Side-chain swaps in a nanobody against a DUF3572 protein

The target was a DUF3572 domain-containing protein from Hyphomicrobiales: MKGPRGMSPEAAEALAIQALSFLAEDSERLTRFFSVTGLDPAGIREASTAPGFLAGVLAYIASDEALATEFIAAASCSPDDIFRAHTALGGQPWEREIP

The starting nanobody, numbered sequentially along its chain: QVQLVESGGGSVQAGGSLRLSCAASGSTISNYNMAWFRQAPGKGREGVAVISGGTDYADAVKGRFTISQDNAKNTLYLQMNSLKPEDTAMYYCAAISKAYGGRAAMNPIFAQYWGQGTQVTVSS

Every structure and binding outcome here was computed, and none was measured.

1. The first candidate changed Ser97 to Asn and Gly101 to Ala in the nanobody's CDR3 loop. Ser97 had hydrogen-bonded to the backbone of target Pro51 and packed against target Gly52, while Gly101 grazed target Thr37. Following these swaps, the predicted complex was less stable, and the starting design remained the incumbent, or best so far. No reliable pose emerged. Both swaps added bulk, which may have crowded a close approach.

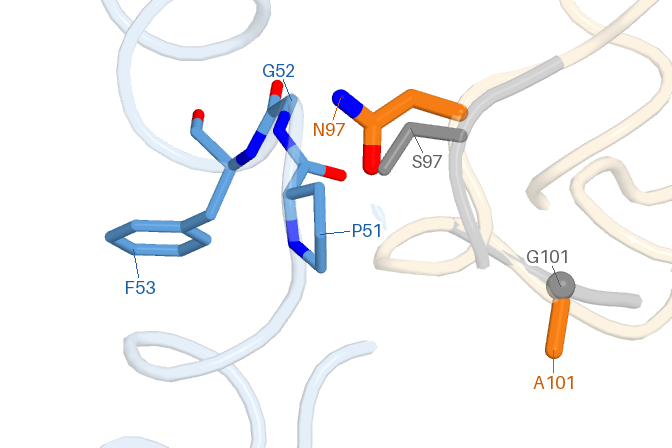
Ser97 to Asn and Gly101 to Ala are overlaid on the earlier pose, with old side chains gray, new ones orange and target Pro51, Gly52 and Phe53 blue. Throughout, dashed lines are the polar contacts of just the one model drawn; some don't hold up in repeat predictions, and the text doesn't count them.

2. The next candidate changed Ile96 to Gly and Gln112 to Leu, both in CDR3. Ile96 had no lasting target contact, and Gln112 shared a backbone-to-backbone hydrogen bond with target Gln92. Per the model, the pair probably enhanced recognition of the target, and this candidate became the incumbent. Gly96 likewise made no steady contact, but Leu112 packed against target Gly52. Glycine leaves backbone exposed for a nonpolar side chain to cover, a plausible benefit, although either swap could have been responsible.

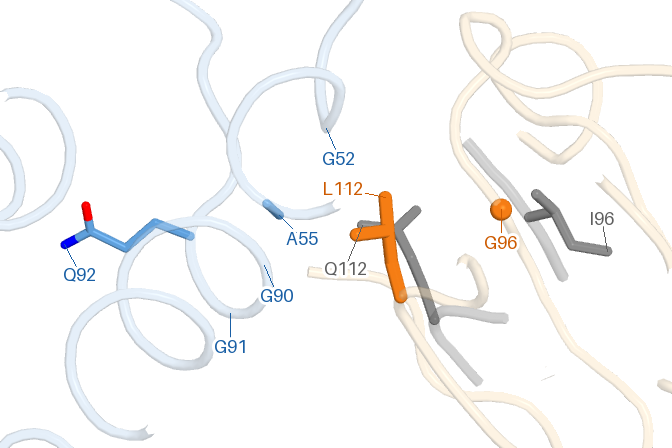
Gln112 to Leu and Ile96 to Gly appear with target Gly52, Ala55 and Gln92.

3. Lys98 to Leu was combined with Asn107 to Val in CDR3. The lysine had brushed target Ala50 and Pro51, and the asparagine target Val36. After these swaps, the predicted affinity was much lower, and both were discarded. The candidate could not be placed dependably on the target, and such faint original contacts did not explain the loss.

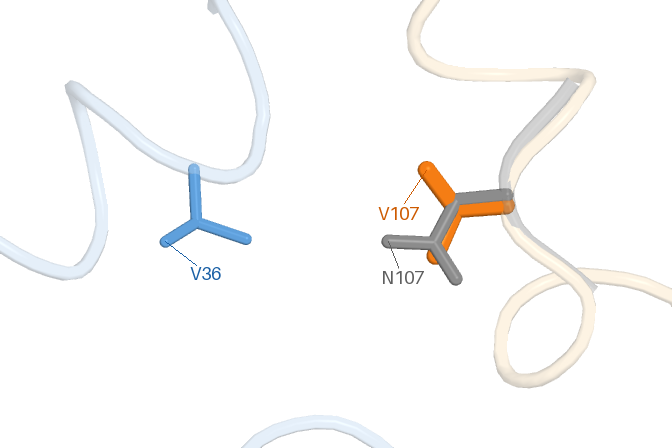
Asn107 to Val is superimposed on the earlier pose beside target Val36.

4. This candidate changed Tyr100 to Arg and Ile109 to Val in CDR3. Tyr100 had packed against target Thr37, Leu39, Phe53 and Gly56 and hydrogen-bonded to the backbone of target Phe53 and Val57. Ile109 lay against target Ala59 and Ser63. The modelled complex became far less stable, so the incumbent stood. No convincing pose was found. Arginine may have brought an unpartnered charge into a largely nonpolar patch, while valine offered less packing surface.

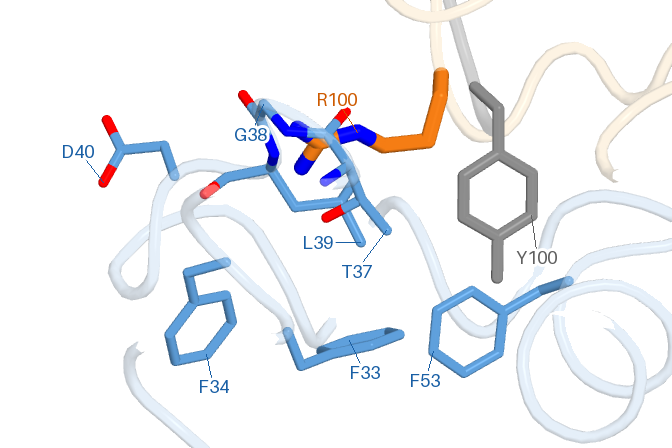
Tyr100 to Arg is laid onto the earlier pose among target Phe33, Thr37, Leu39 and Phe53.

5. Two CDR3 residues traded identities, Phe110 to Leu and Leu112 to Phe. Phe110 had rested on target Thr37 and Gly56, and Leu112 on target Gly52. According to the model, the exchange probably impaired recognition severely, and it was dropped. The binding geometry became uncertain. Since the overall composition was unchanged, the shape of at least one side chain apparently mattered beyond its hydrophobicity.

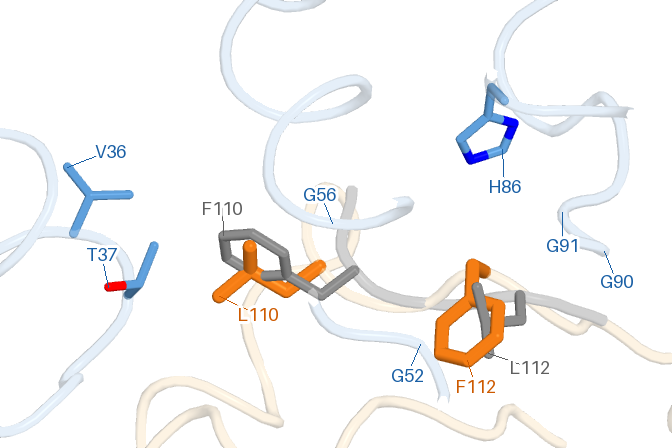
Leu112 to Phe and Phe110 to Leu are shown with target Val36, Thr37, Gly52 and Gly56.

6. Ala99 to Leu accompanied Leu112 to Asp. In the incumbent, these CDR3 residues packed against target Phe53 and Gly52, respectively. The expected affinity fell sharply, and neither swap was kept. No trustworthy arrangement resulted. Leucine may have overfilled the space beside the target's aromatic ring, or aspartate may have been costly to strip of water at a nonpolar contact.

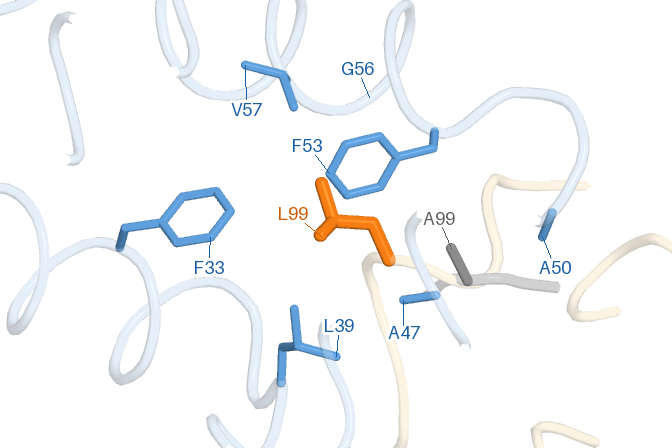
Ala99 to Leu is drawn among target Phe33, Leu39, Ala47 and Phe53.

7. A single swap, Tyr113 to Asp, altered the end of CDR3, where the tyrosine had hydrogen-bonded to the backbone of target Gly90. Following this swap, the predicted complex was more stable, and the candidate became the incumbent. Asp113 only grazed target Gln92, but the nanobody's Phe110 gained packing against target Tyr60. The benefit may therefore have been indirect, with removal of the large ring letting the loop settle differently.

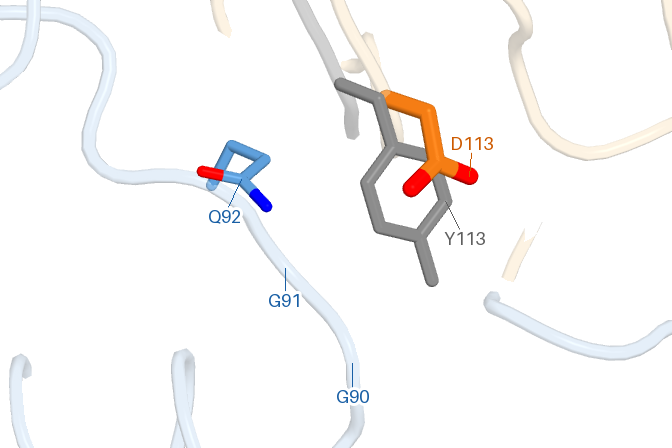
Tyr113 to Asp appears beside target Gly90, Gly91 and Gln92.

8. Met106 to Phe and Ile109 to Tyr put two aromatic rings into CDR3. Met106 had no persistent target contact, whereas Ile109 packed against target Ala59, Ser63 and Trp94. Per the model, recognition was probably much impaired, and the incumbent was retained. The candidate lacked a credible pose. Tyrosine may have fitted poorly where a branched aliphatic group had sat, though an effect of Phe106 on the loop could not be excluded.

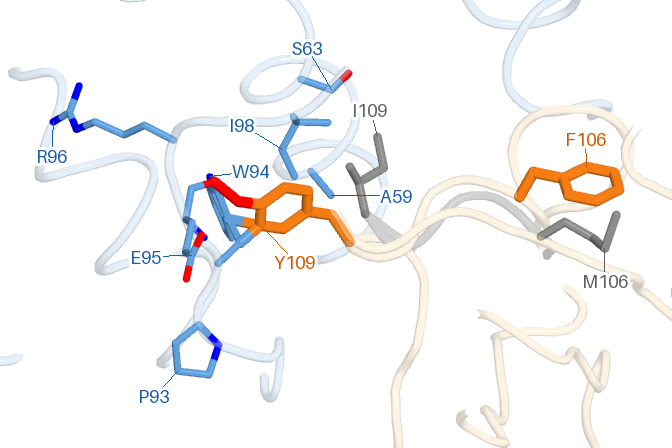
Ile109 to Tyr and Met106 to Phe are shown with target Ala59, Ser63 and Trp94.

9. Gly101 to Lys was paired with Ala111 to Gly in CDR3. Gly101 had lightly touched target Thr37, and Ala111 had no steady contact. After these swaps, the computed affinity was far lower, and both were rejected. The nanobody shifted, leaving Lys101 grazing target Gly38 and Gly111 grazing target Gln92. Ile109 lost its packing on target Ser63, and Phe110 its packing on target Tyr60. Moving a glycine may have changed how the loop could bend.

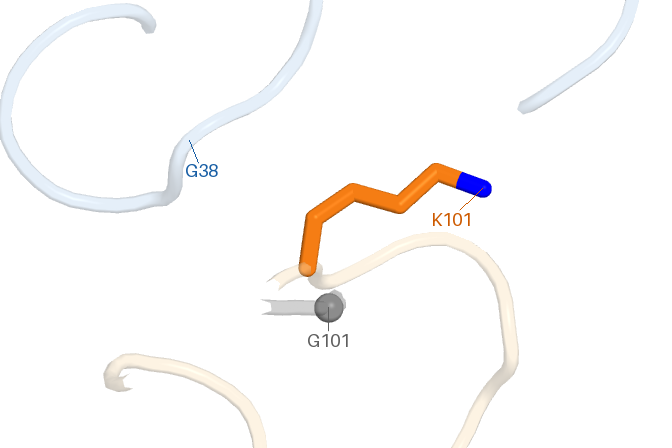
Gly101 to Lys is drawn next to target Gly38.

10. Ala99 to Asp was tested alone. This CDR3 alanine had nestled against target Ala47 and Phe53. The predicted complex was much less stable, so alanine stayed. No dependable pose remained. A carboxylate would find little to replace its surrounding water between those nonpolar side chains. Together with the earlier leucine candidate, this suggested a site suited to a small, uncharged residue.

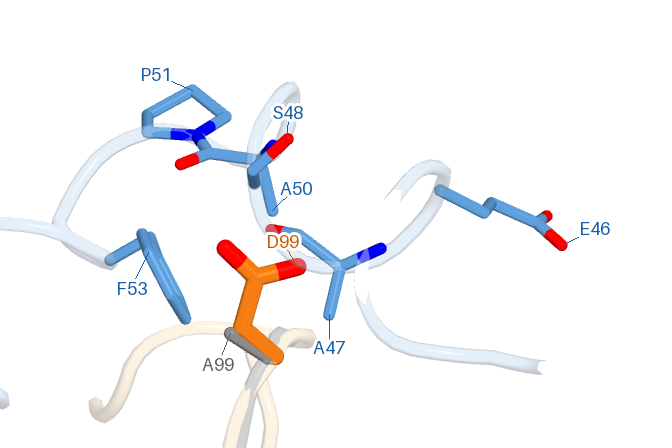
Ala99 to Asp is overlaid on the earlier pose near target Ala47, Ala50 and Phe53.

11. This candidate changed Tyr100 to Lys and Phe110 to Pro in CDR3. Tyr100 had packed against target Thr37, Phe53 and Gly56, with hydrogen bonds to the backbone of target Phe53 and Val57. Phe110 covered target Val36, Thr37, Gly56 and Tyr60. In the model, the pair probably damaged recognition badly, and it was set aside. The nanobody's placement was unresolved. Charge at position 100 was again suspect, but proline also removed a broad packing surface and constrained the backbone.

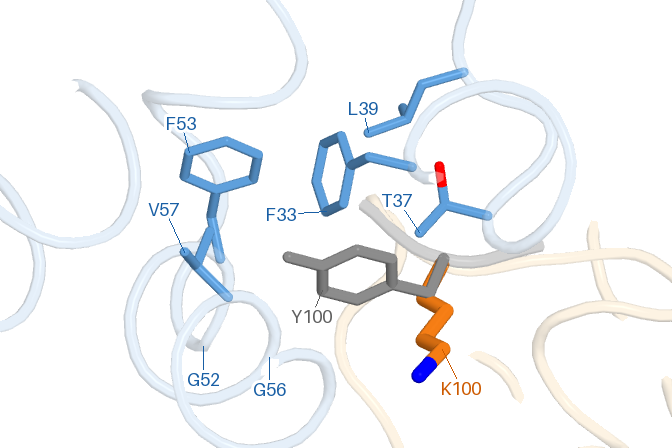
Tyr100 to Lys is superimposed on the earlier pose among target Thr37, Phe53, Gly56 and Val57.

12. Ser97 to Ala removed just one hydroxyl group from CDR3. The serine had hydrogen-bonded to the backbone of target Pro51 and packed against target Gly52. After this swap, the predicted affinity was much lower, and serine was retained. No reliable pose was obtained. Because alanine added no bulk, the lost hydrogen bond was a likelier cause than crowding.

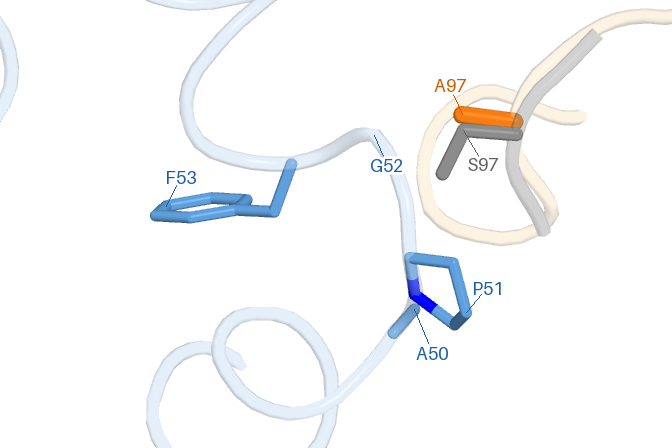
Ser97 to Ala is laid onto the earlier pose beside target Pro51 and Gly52.

13. Tyr100 to Val was combined with Pro108 to Ser in CDR3. Tyr100 still packed against target Thr37, Phe53 and Gly56 and bonded to the backbone of target Phe53 and Val57, while Pro108 had no lasting contact. Following these swaps, the modelled complex was more stable, and the candidate became the incumbent. Val100 packed against target Thr37, Ser108 made no steady contact, and the pose shifted. Asn31 and Tyr32 of CDR1 now met target Pro51. Ser97 moved its hydrogen bond from target Pro51 to the backbone of target Gly52, giving up its packing there, and Ala104 left target Thr37. A compact, uncharged valine, a more flexible loop, or both may have allowed this reseating.

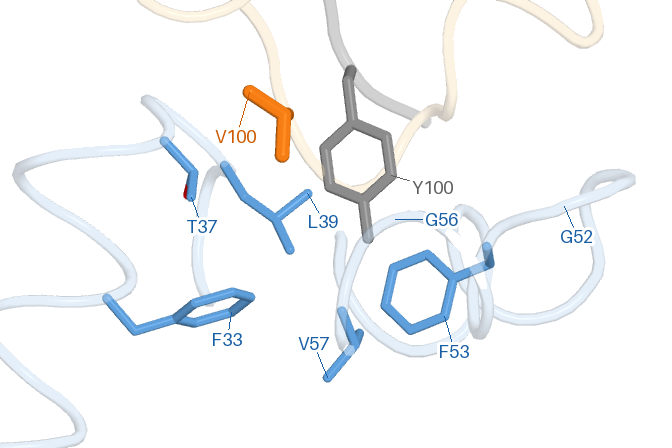
Tyr100 to Val is shown with target Thr37, Leu39, Phe53 and Gly56.

14. Tyr32 to Ile in CDR1 accompanied Lys98 to Tyr in CDR3. Tyr32 had packed against target Pro51, and Lys98 against target Ala47 and Ala50. Per the model, recognition probably suffered greatly, and neither swap was carried forward. The pose was no longer well defined. Aromatic rings often stack well on proline, an interaction isoleucine would forfeit, and tyrosine may have been an awkward substitute for lysine's flexible chain.

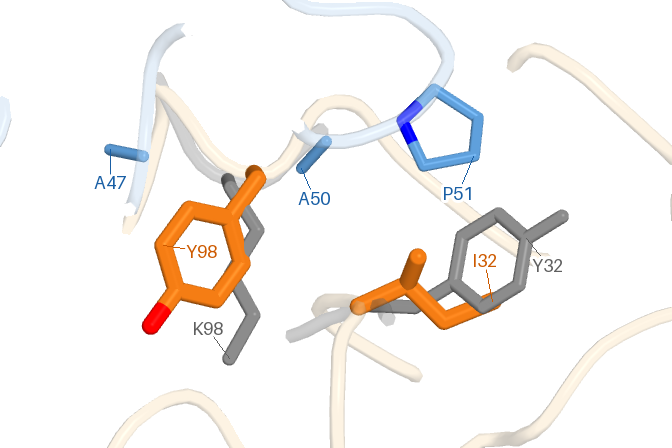
Lys98 to Tyr and Tyr32 to Ile appear with target Ala47, Ala50 and Pro51.

15. Ser97 to Pro replaced the CDR3 residue that now hydrogen-bonded to the backbone of target Gly52. The expected affinity dropped steeply, and the incumbent held. No convincing placement was found. Proline has neither a hydroxyl nor a backbone NH to donate a hydrogen bond, and its ring may also have distorted the loop.

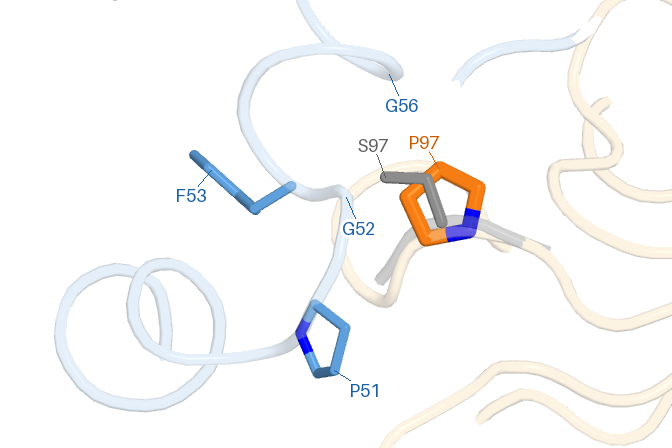
Ser97 to Pro is overlaid on the earlier pose near target Pro51, Gly52 and Phe53.

16. Ser97 to Val was paired with Ile109 to Leu in CDR3. Ser97 had bonded to the backbone of target Gly52, and Ile109 had packed against target Ser63 and Trp94. Following these swaps, the predicted complex was far less stable, and both were discarded. The pose was again uncertain. Loss of the serine hydroxyl could have sufficed, so leucine's own effect remained unknown.

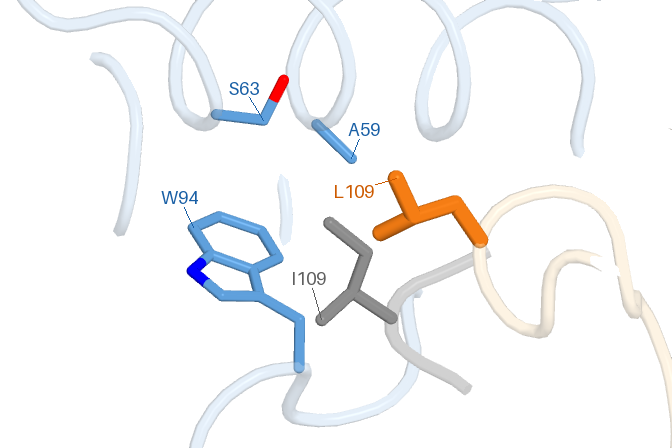
Ile109 to Leu is drawn with target Ala59, Ser63 and Trp94.

The best design overall was candidate 13, carrying Ile96 to Gly, Tyr100 to Val, Pro108 to Ser, Gln112 to Leu and Tyr113 to Asp. It was predicted to bind far better than the starting nanobody, although its modelled interface was only moderately certain.

Its sequence was: QVQLVESGGGSVQAGGSLRLSCAASGSTISNYNMAWFRQAPGKGREGVAVISGGTDYADAVKGRFTISQDNAKNTLYLQMNSLKPEDTAMYYCAAGSKAVGGRAAMNSIFALDWGQGTQVTVSS

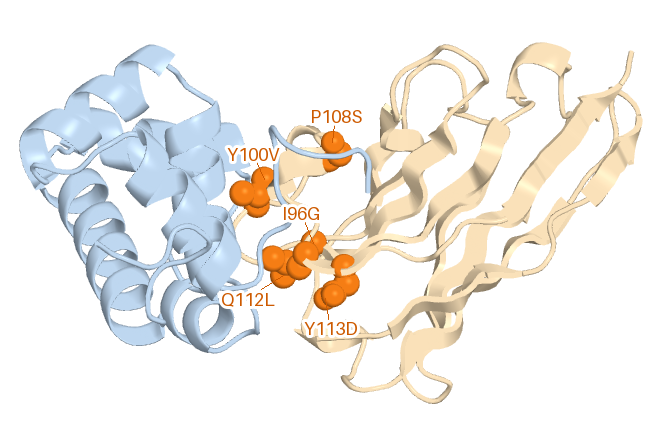
The whole final complex shows the target in pale blue and the nanobody in pale orange, with side chains that differ from the start as orange spheres.

Against this target, the predictions favored a CDR3 that combined close nonpolar packing with hydrogen bonds to the target's backbone. Position 97 called for a small hydroxyl-bearing residue, serine, beside target Gly52. Position 99 suited a small nonpolar alanine against target Phe53 and Gly56. An uncharged valine at position 100 packed against target Thr37, with which Gly101 shared a backbone hydrogen bond.

Larger side chains carried the rest of the modelled interface. Aliphatic Ile109 met target Ser63 and Trp94, aromatic Phe110 met target Ala59 and Tyr60, and Leu112 covered target Gly52 while its backbone bonded to target Gln92, against which framework Trp114 packed. The ring of Tyr32 lay on target Pro51, and the long chain of Lys98 on target Ala47 and Ala50. At the margin, position 113 did better with aspartate than tyrosine.

The predictions argued most directly against replacing Ser97 or putting a negative charge at position 99. They also disfavored positive charge at 100, added bulk at 99 or 101, aspartate or phenylalanine at 112, and changes to Tyr32, Lys98, Ile109 or Phe110, though those warnings came from paired swaps whose separate effects were unresolved.